Scientist: The target is a CheY-like chemotaxis protein from Actinomycetes.

Target sequence: MAVRCLIVDDSSRFIAAARGLLDGGAVSVVGAATTADDALQKIDELRPDVVLLDIDLGPESGFEVARRLGERVESERAGSERAGSEGAESERAGSGGAGGPRVILISARARADYEDLIAAVPVAGFLGKLELSPAAIIEMVSSC

Starting minibinder: NSEERERKIDAIKEKIVSRAAERGPKIAAIVRFAAEVIFEILSEGAEDDLPEQMKAFEAQYGIDSDIFREFLEEIIEEISAIHQ

Co-folded model of the target and the binder:
């Protein structure tokens, strides 16, 4: 079963090239977004397993998007607990939806430039853009 | 102007990708991706890390580095000459 991936980058050229590199095997690129708001909408619409999130989104940073996603996951969990229907919600909710997508930050710059910022956001990890591959994505999100 | 520069960069990318496509569509996709990222790295002034990143990229995709390195060296040379 392919890992469903959303690409978030403000460069249409990068998105097209990344699709050509990544799509078609163990990873399925199910969509793309060029802004933070579009990314949040596509996550709701497509329910990807993984979001590849560029740190540099023009006027907005990928670190802020990652923080917003983490806050949404916490809000959704709190709302579900308040509703008190754990059994019914578990029966209706599929696997993989409970914690939101795994987020991998990506950048043209090296991890060393961002170590403290990466540690401060709820992401699965960081890959330099030249480190992207289906194998690298799967390895990063396979940990428990 | 920015339109002319963009067309020039696109022409360089397409030239290199077309030569890579003679080896197969998978190699063309790999080379096109590398060209996009190398341009971004150079545009951000992050070229100090480029040799190490290219070495990792070549190893990751298991491509005969002689021909692939020739394509990548051409990408770097052409994009650097334009970017200033």

Colleague: All structures and binding changes here are computed predictions, unconfirmed by measurement.

Scientist: The first step changes binder glutamate 36 to aspartate and valine 37 to alanine, in helix 2. Glu36 touches target Arg13 and Ala17, and Val37 meets target Phe14, Lys129 and Leu130. Does the variant hold on as well?

Colleague: No, it is predicted to hold less well, so the start remains the incumbent. Asp36 keeps its partners, but Ala37 reaches only Leu130, probably leaving a hydrophobic pocket underfilled.

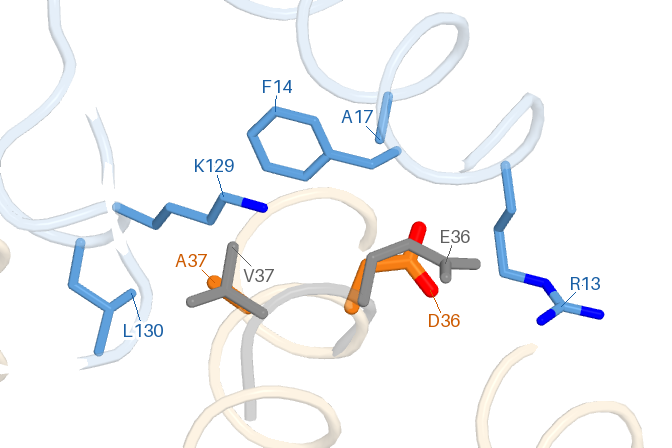
Valine 37 to alanine and glutamate 36 to aspartate near target Arg13, Phe14 and Leu130, with old side chains gray, new ones orange and target residues blue. Each close-up shows one of several predicted models, with close polar atoms joined by dashes; a bond that most other predictions lack is treated as absent in the text.

Scientist: Next come lysine 13 to valine and alanine 59 to lysine. Binder Lys13, in helix 1, sits near the similarly charged target Arg13, while Ala59 has no steady contact. Any difference?

Colleague: Not really, by prediction, so neither is kept. Val13 only grazes the arginine, and removing that repulsion brings no evident benefit.

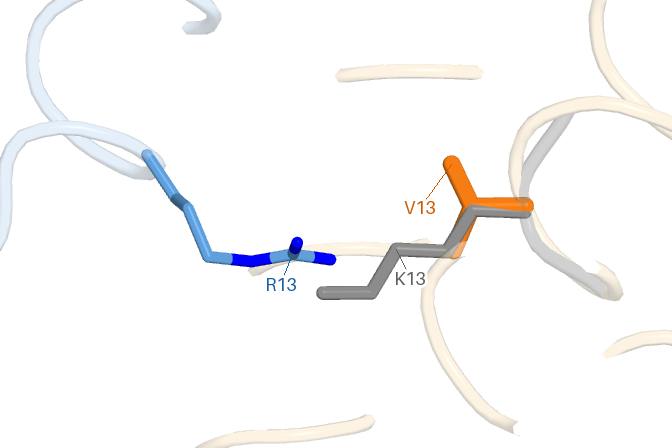
Lysine 13 to valine beside target Arg13.

Scientist: Is valine 37 to phenylalanine, with methionine 54 to glutamine, an upgrade? Val37 has its pocket, and Met54, in helix 3, brushes target Leu130.

Colleague: No, it's a large predicted downgrade. The complex cannot be placed reliably, so there are no contacts to read. The ring may overcrowd the pocket, or losing methionine may loosen the binder's core.

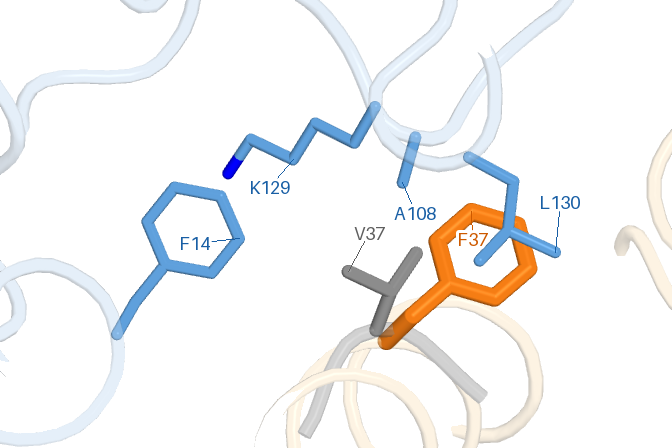
Valine 37 to phenylalanine near target Phe14, Ala108, Lys129 and Leu130.

Scientist: Take alanine 34 to serine and glutamate 44 to arginine, in helix 2. Ala34 skims target Leu130. Glu44 forms a salt bridge and backbone hydrogen bond with target Arg109, but lies near target Asp56. Does the hold survive?

Colleague: Yes, it is modelled as about equal, and the incumbent stays. Arg44 bridges to Asp56 instead, apparently trading one charged partner for another.

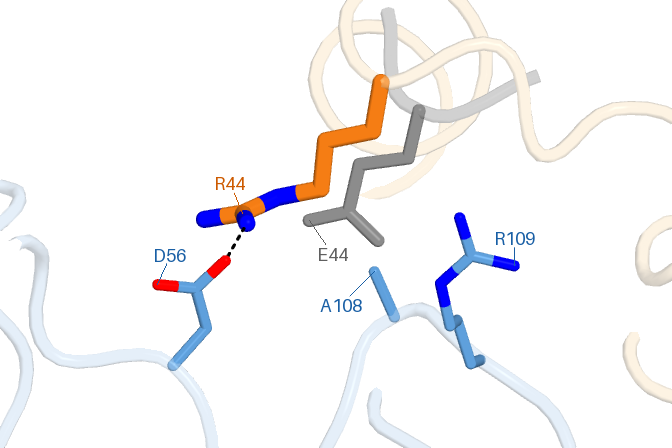
Glutamate 44 to arginine near target Asp56 and Arg109.

Scientist: Suppose we swap isoleucine 9 to leucine and tyrosine 61 to histidine. Ile9 has no regular partner. Tyr61, in helix 3, touches target Leu21 and Ser133 and hydrogen-bonds to the backbone of target Leu132. Does anything change?

Colleague: Yes, it is predicted to hold better and becomes the incumbent. His61 preserves those contacts, Leu9 grazes target Arg13, and binder Glu36 gains a salt bridge to that arginine. The bridge may help, though neither mutation can be credited alone.

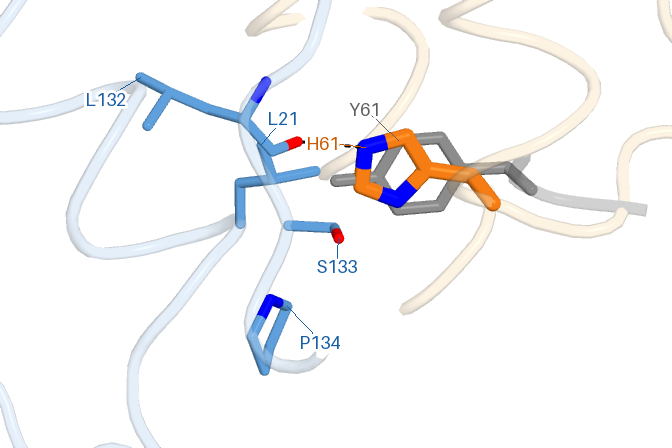
Tyrosine 61 to histidine near target Leu21, Leu132 and Ser133.

Scientist: Are glutamate 40 to aspartate and phenylalanine 57 to leucine an upgrade? Glu40, in helix 2, touches target Ala108 and bridges to target Lys129, near target Asp54. Phe57, in helix 3, rests against target Leu130.

Colleague: No, they're a predicted downgrade. Leu57 still meets Leu130, but Asp40 loses the salt bridge, probably for lack of reach. The smaller side chain at 57 could also cost something.

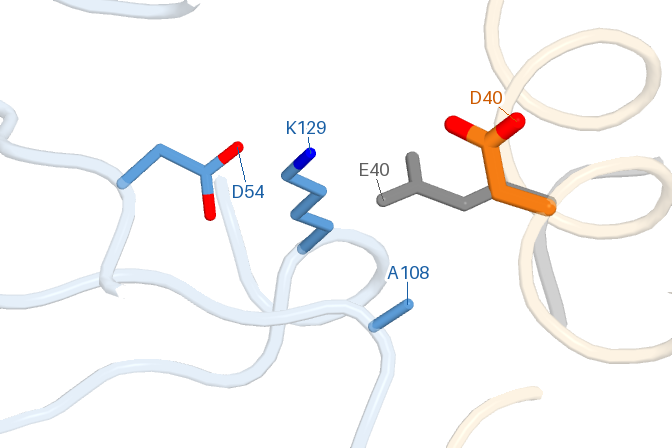
Glutamate 40 to aspartate near target Asp54, Ala108 and Lys129.

Scientist: Now arginine 32 to glutamate and phenylalanine 33 to leucine, in helix 2. Arg32 brushes target Ala17, while Phe33 nestles among target Phe14, Ala17, Ala18, Leu21, Lys129 and Leu132. Does this hold as well?

Colleague: Yes, about as well in the prediction, so the incumbent stands. Leu33 loses Lys129 and Leu132 but still covers the target's helical patch, which may suffice.

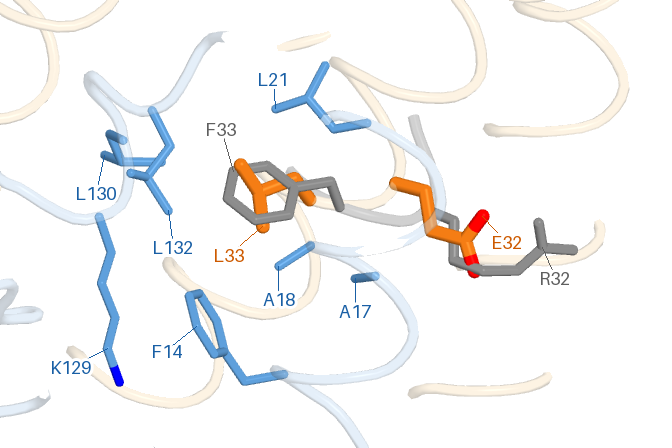
Phenylalanine 33 to leucine and arginine 32 to glutamate near target Phe14, Ala17 and Leu21.

Scientist: Do leucine 9 to glutamine and phenylalanine 57 to valine alter things? Leu9 grazes target Arg13, and Phe57 leans on target Leu130.

Colleague: Yes, the predicted hold weakens greatly. Gln9 has no steady contact, and binder Glu36 loses its bridge to Arg13. Val57 still touches Leu130, but may be too small to replace the ring.

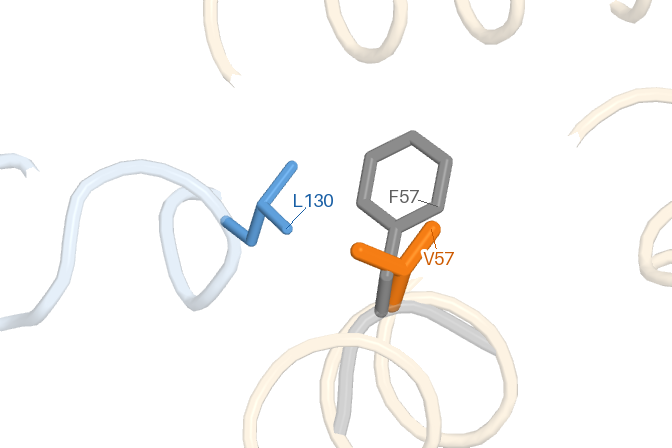
Phenylalanine 57 to valine beside target Leu130.

Scientist: What of glutamate 47 to serine, in helix 3, and isoleucine 76 to threonine, in helix 4? Neither residue consistently touches the target. An upgrade?

Colleague: Yes, it's a predicted upgrade, and both are carried forward. The new residues also stay clear of the target, and binder His61 loses its contacts with target Leu21 and Leu132. The contacts don't explain the gain.

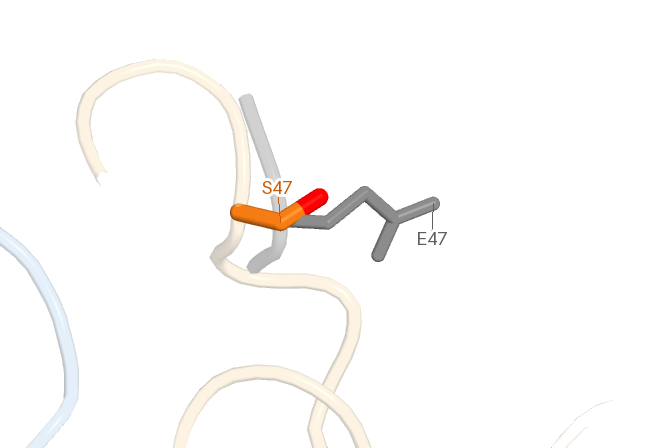
Glutamate 47 to serine, with no target residue close enough to draw.

Scientist: Consider aspartate 49 to glutamate and phenylalanine 57 to tryptophan. Asp49, in helix 3, skims target Ala110, and Phe57 meets target Leu130. Is the hold maintained?

Colleague: Yes, it is computed to be about the same, so neither is adopted. Glu49 lies against Ala110 but approaches the negative target Asp113. Trp57 keeps Leu130, suggesting room for a larger ring.

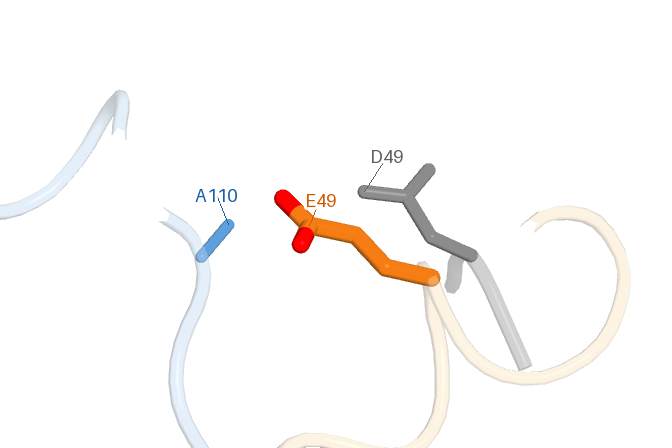
Aspartate 49 to glutamate beside target Ala110.

Scientist: If we pair arginine 32 to isoleucine with phenylalanine 57 to leucine, changing the light touch on target Ala17 and the ring against target Leu130, does binding shift?

Colleague: Yes, it is expected to weaken. Ile32 still brushes Ala17, and Leu57 even adds a backbone hydrogen bond to Leu130. Both Leu57 variants fare worse, hinting that ring bulk matters, though each carries another mutation.

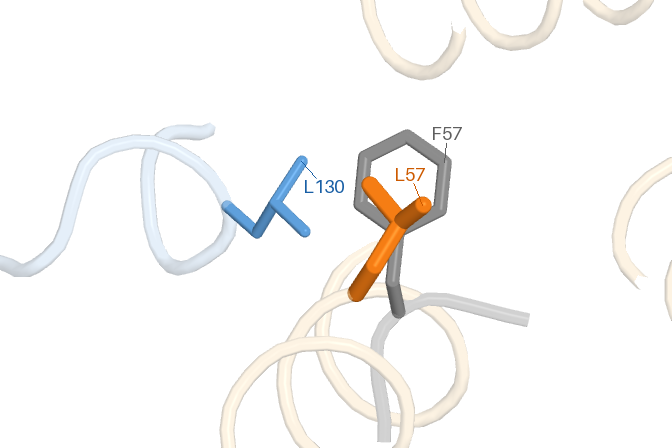
Phenylalanine 57 to leucine beside target Leu130.

Scientist: Are isoleucine 30 to leucine and aspartate 49 to alanine an upgrade? Ile30, in helix 2, sits against target Leu21, and Asp49 skims target Ala110.

Colleague: No, a predicted downgrade. Leu30 only grazes Leu21, Ala49 loses contact, and binder Ala29 and Ala46 leave target Gly20 and Arg109. The edges of the interface seem to fit less closely.

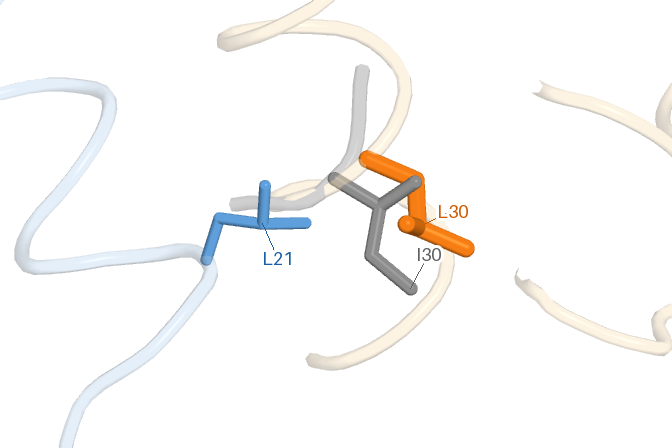
Isoleucine 30 to leucine beside target Leu21.

Scientist: Then alanine 29 to histidine and isoleucine 41 to glutamine, in helix 2. Ala29 touches target Gly20, and Ile41 touches target Ala108 and Leu130. Does it hold as well?

Colleague: No, less well by prediction. His29 keeps Gly20, while Gln41 hydrogen-bonds to the Ala108 backbone but loses Leu130. The polar bond may not repay the lost hydrophobic contact.

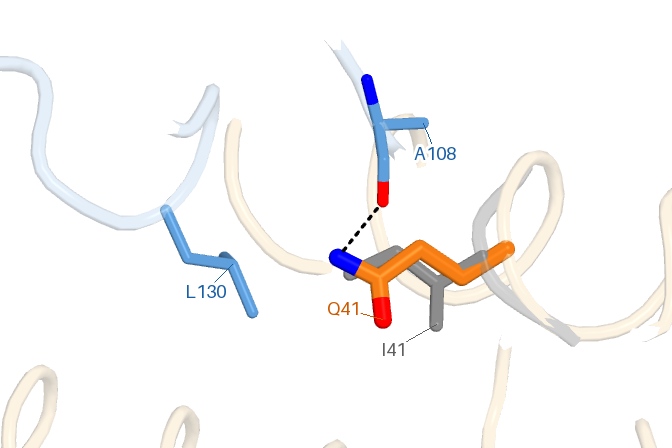
Isoleucine 41 to glutamine near target Ala108 and Leu130.

Scientist: How about aspartate 10 to arginine with phenylalanine 33 to leucine? Asp10, in helix 1, bridges to target Arg13, and Phe33 fills the patch around target Phe14. Any difference?

Colleague: Yes, the modelled hold drops. Arg10 replaces attraction with repulsion, and Leu33 again loses target Lys129 and Leu132. Since Leu33 is tolerated alongside Glu32, the charge reversal is the likelier cause.

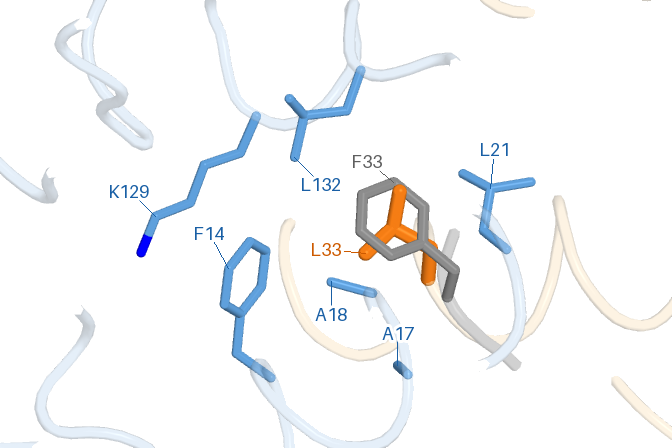
Phenylalanine 33 to leucine near target Phe14, Leu21, Lys129 and Leu132.

Scientist: Is glutamate 44 to tryptophan, with phenylalanine 57 to tyrosine, an upgrade? In the incumbent, Glu44 merely neighbors target Asp56, and Phe57 touches target Leu130.

Colleague: No, it's a predicted sideways move, and isn't kept. Trp44 lies against Asp56 and target Arg109 without evident benefit. Tyr57 keeps Leu130, consistent with a preference for an aromatic there.

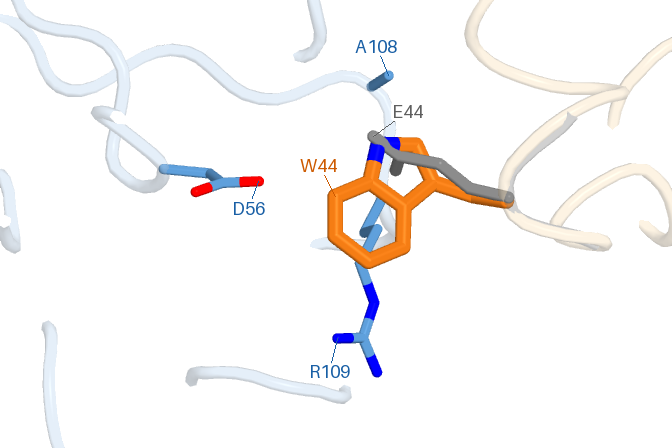
Glutamate 44 to tryptophan near target Asp56 and Arg109.

Scientist: Next, arginine 32 to valine and glutamine 60 to methionine. Arg32 brushes target Ala17, and Gln60, in helix 3, meets target Ser133. Does it hold as well?

Colleague: No, far less well in the prediction. Val32 loses contact, while Met60 touches Ser133 and target Glu131. Methionine may suit that polar spot poorly, and valine may destabilize the helix.

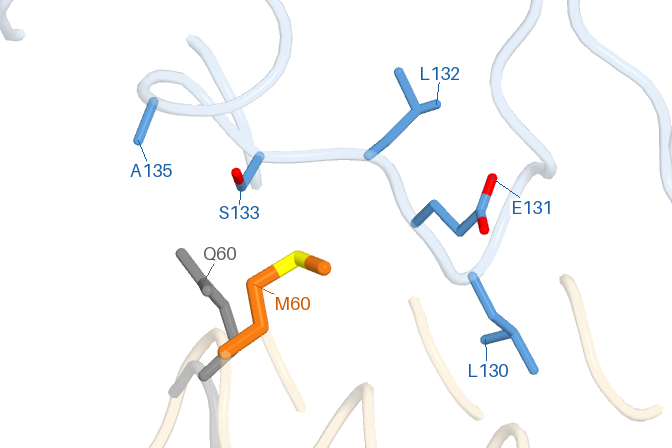
Glutamine 60 to methionine near target Glu131 and Ser133.

Scientist: With lysine 13 to arginine and glutamate 44 to arginine, does anything move? The old residues face like charges, target Arg13 and Asp56 respectively.

Colleague: Not really, the prediction is about level, so the incumbent stays. Binder Arg13 touches target Arg13, still charge against charge, and Arg44 bridges to Asp56. Both positions appear permissive.

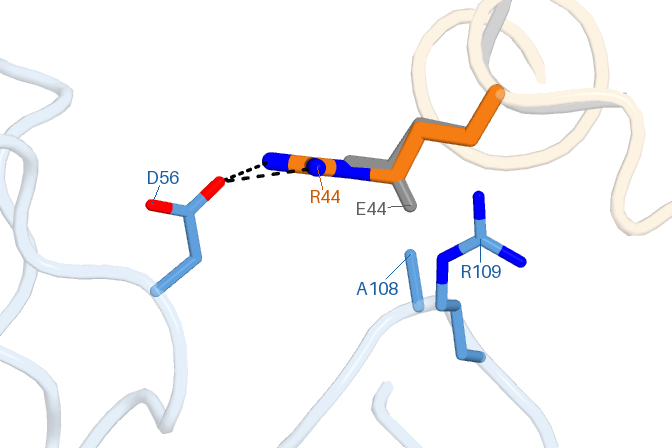
Glutamate 44 to arginine near target Asp56, Ala108 and Arg109.

Scientist: Are arginine 32 to isoleucine and isoleucine 38 to tyrosine an upgrade? These helix 2 residues lightly touch target Ala17 and Leu130 respectively.

Colleague: No, a large predicted downgrade. Ile32 still skims Ala17, and Tyr38 has no steady target contact. Its bulk may disturb the binder's own packing, though Ile32 could share the blame.

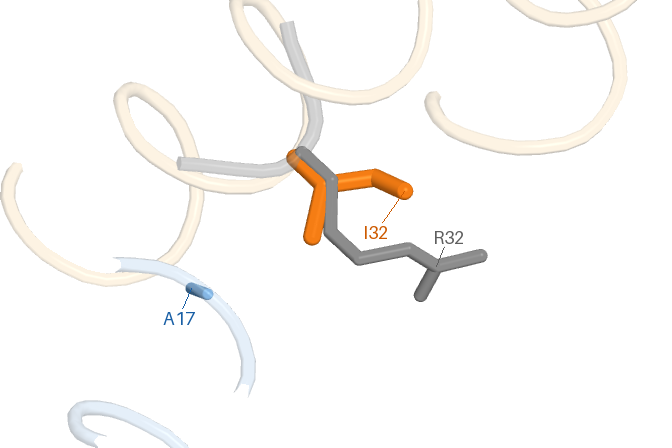
Arginine 32 to isoleucine beside target Ala17.

Scientist: Which design is best overall?

Colleague: The one carrying isoleucine 9 to leucine, glutamate 47 to serine, tyrosine 61 to histidine and isoleucine 76 to threonine. It is predicted to bind better than the start, with a confidently modelled interface.

Final sequence: NSEERERKLDAIKEKIVSRAAERGPKIAAIVRFAAEVIFEILSEGASDDLPEQMKAFEAQHGIDSDIFREFLEEITEEISAIHQ

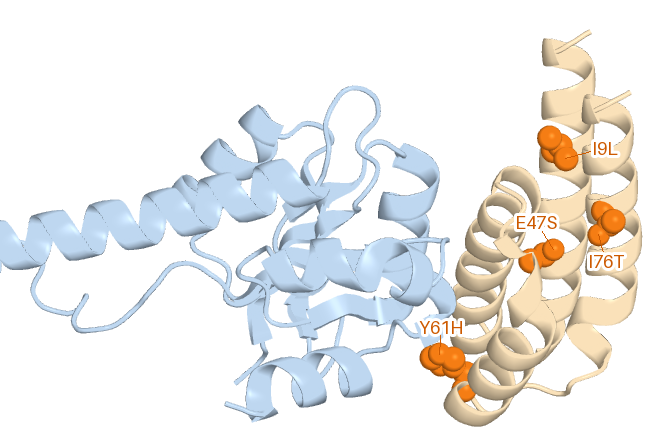
The final complex, target pale blue and binder pale orange, with side chains that differ from the start as orange spheres.

Scientist: So what does this target want?

Colleague: The predictions favor a hydrophobic face over target Phe14, Leu21 and Leu130, built from binder Ile30, Phe33, Val37 and Ile41, plus an aromatic at 57. Leucine can pass at 33. Around that face, they favor binder Asp10 and Glu36 pairing with target Arg13, the long Glu40 reaching target Lys129, and polar Gln60 beside target Ser133. Binder positions 13 and 44 tolerate variety.

Because the mutations come in pairs, the warnings are inferences. The predictions argue against resizing Val37, shortening Glu40, putting a positive charge at 10, valine or isoleucine at 32, a bulky ring at 38, a polar residue at 41, or a smaller aliphatic side chain at 57.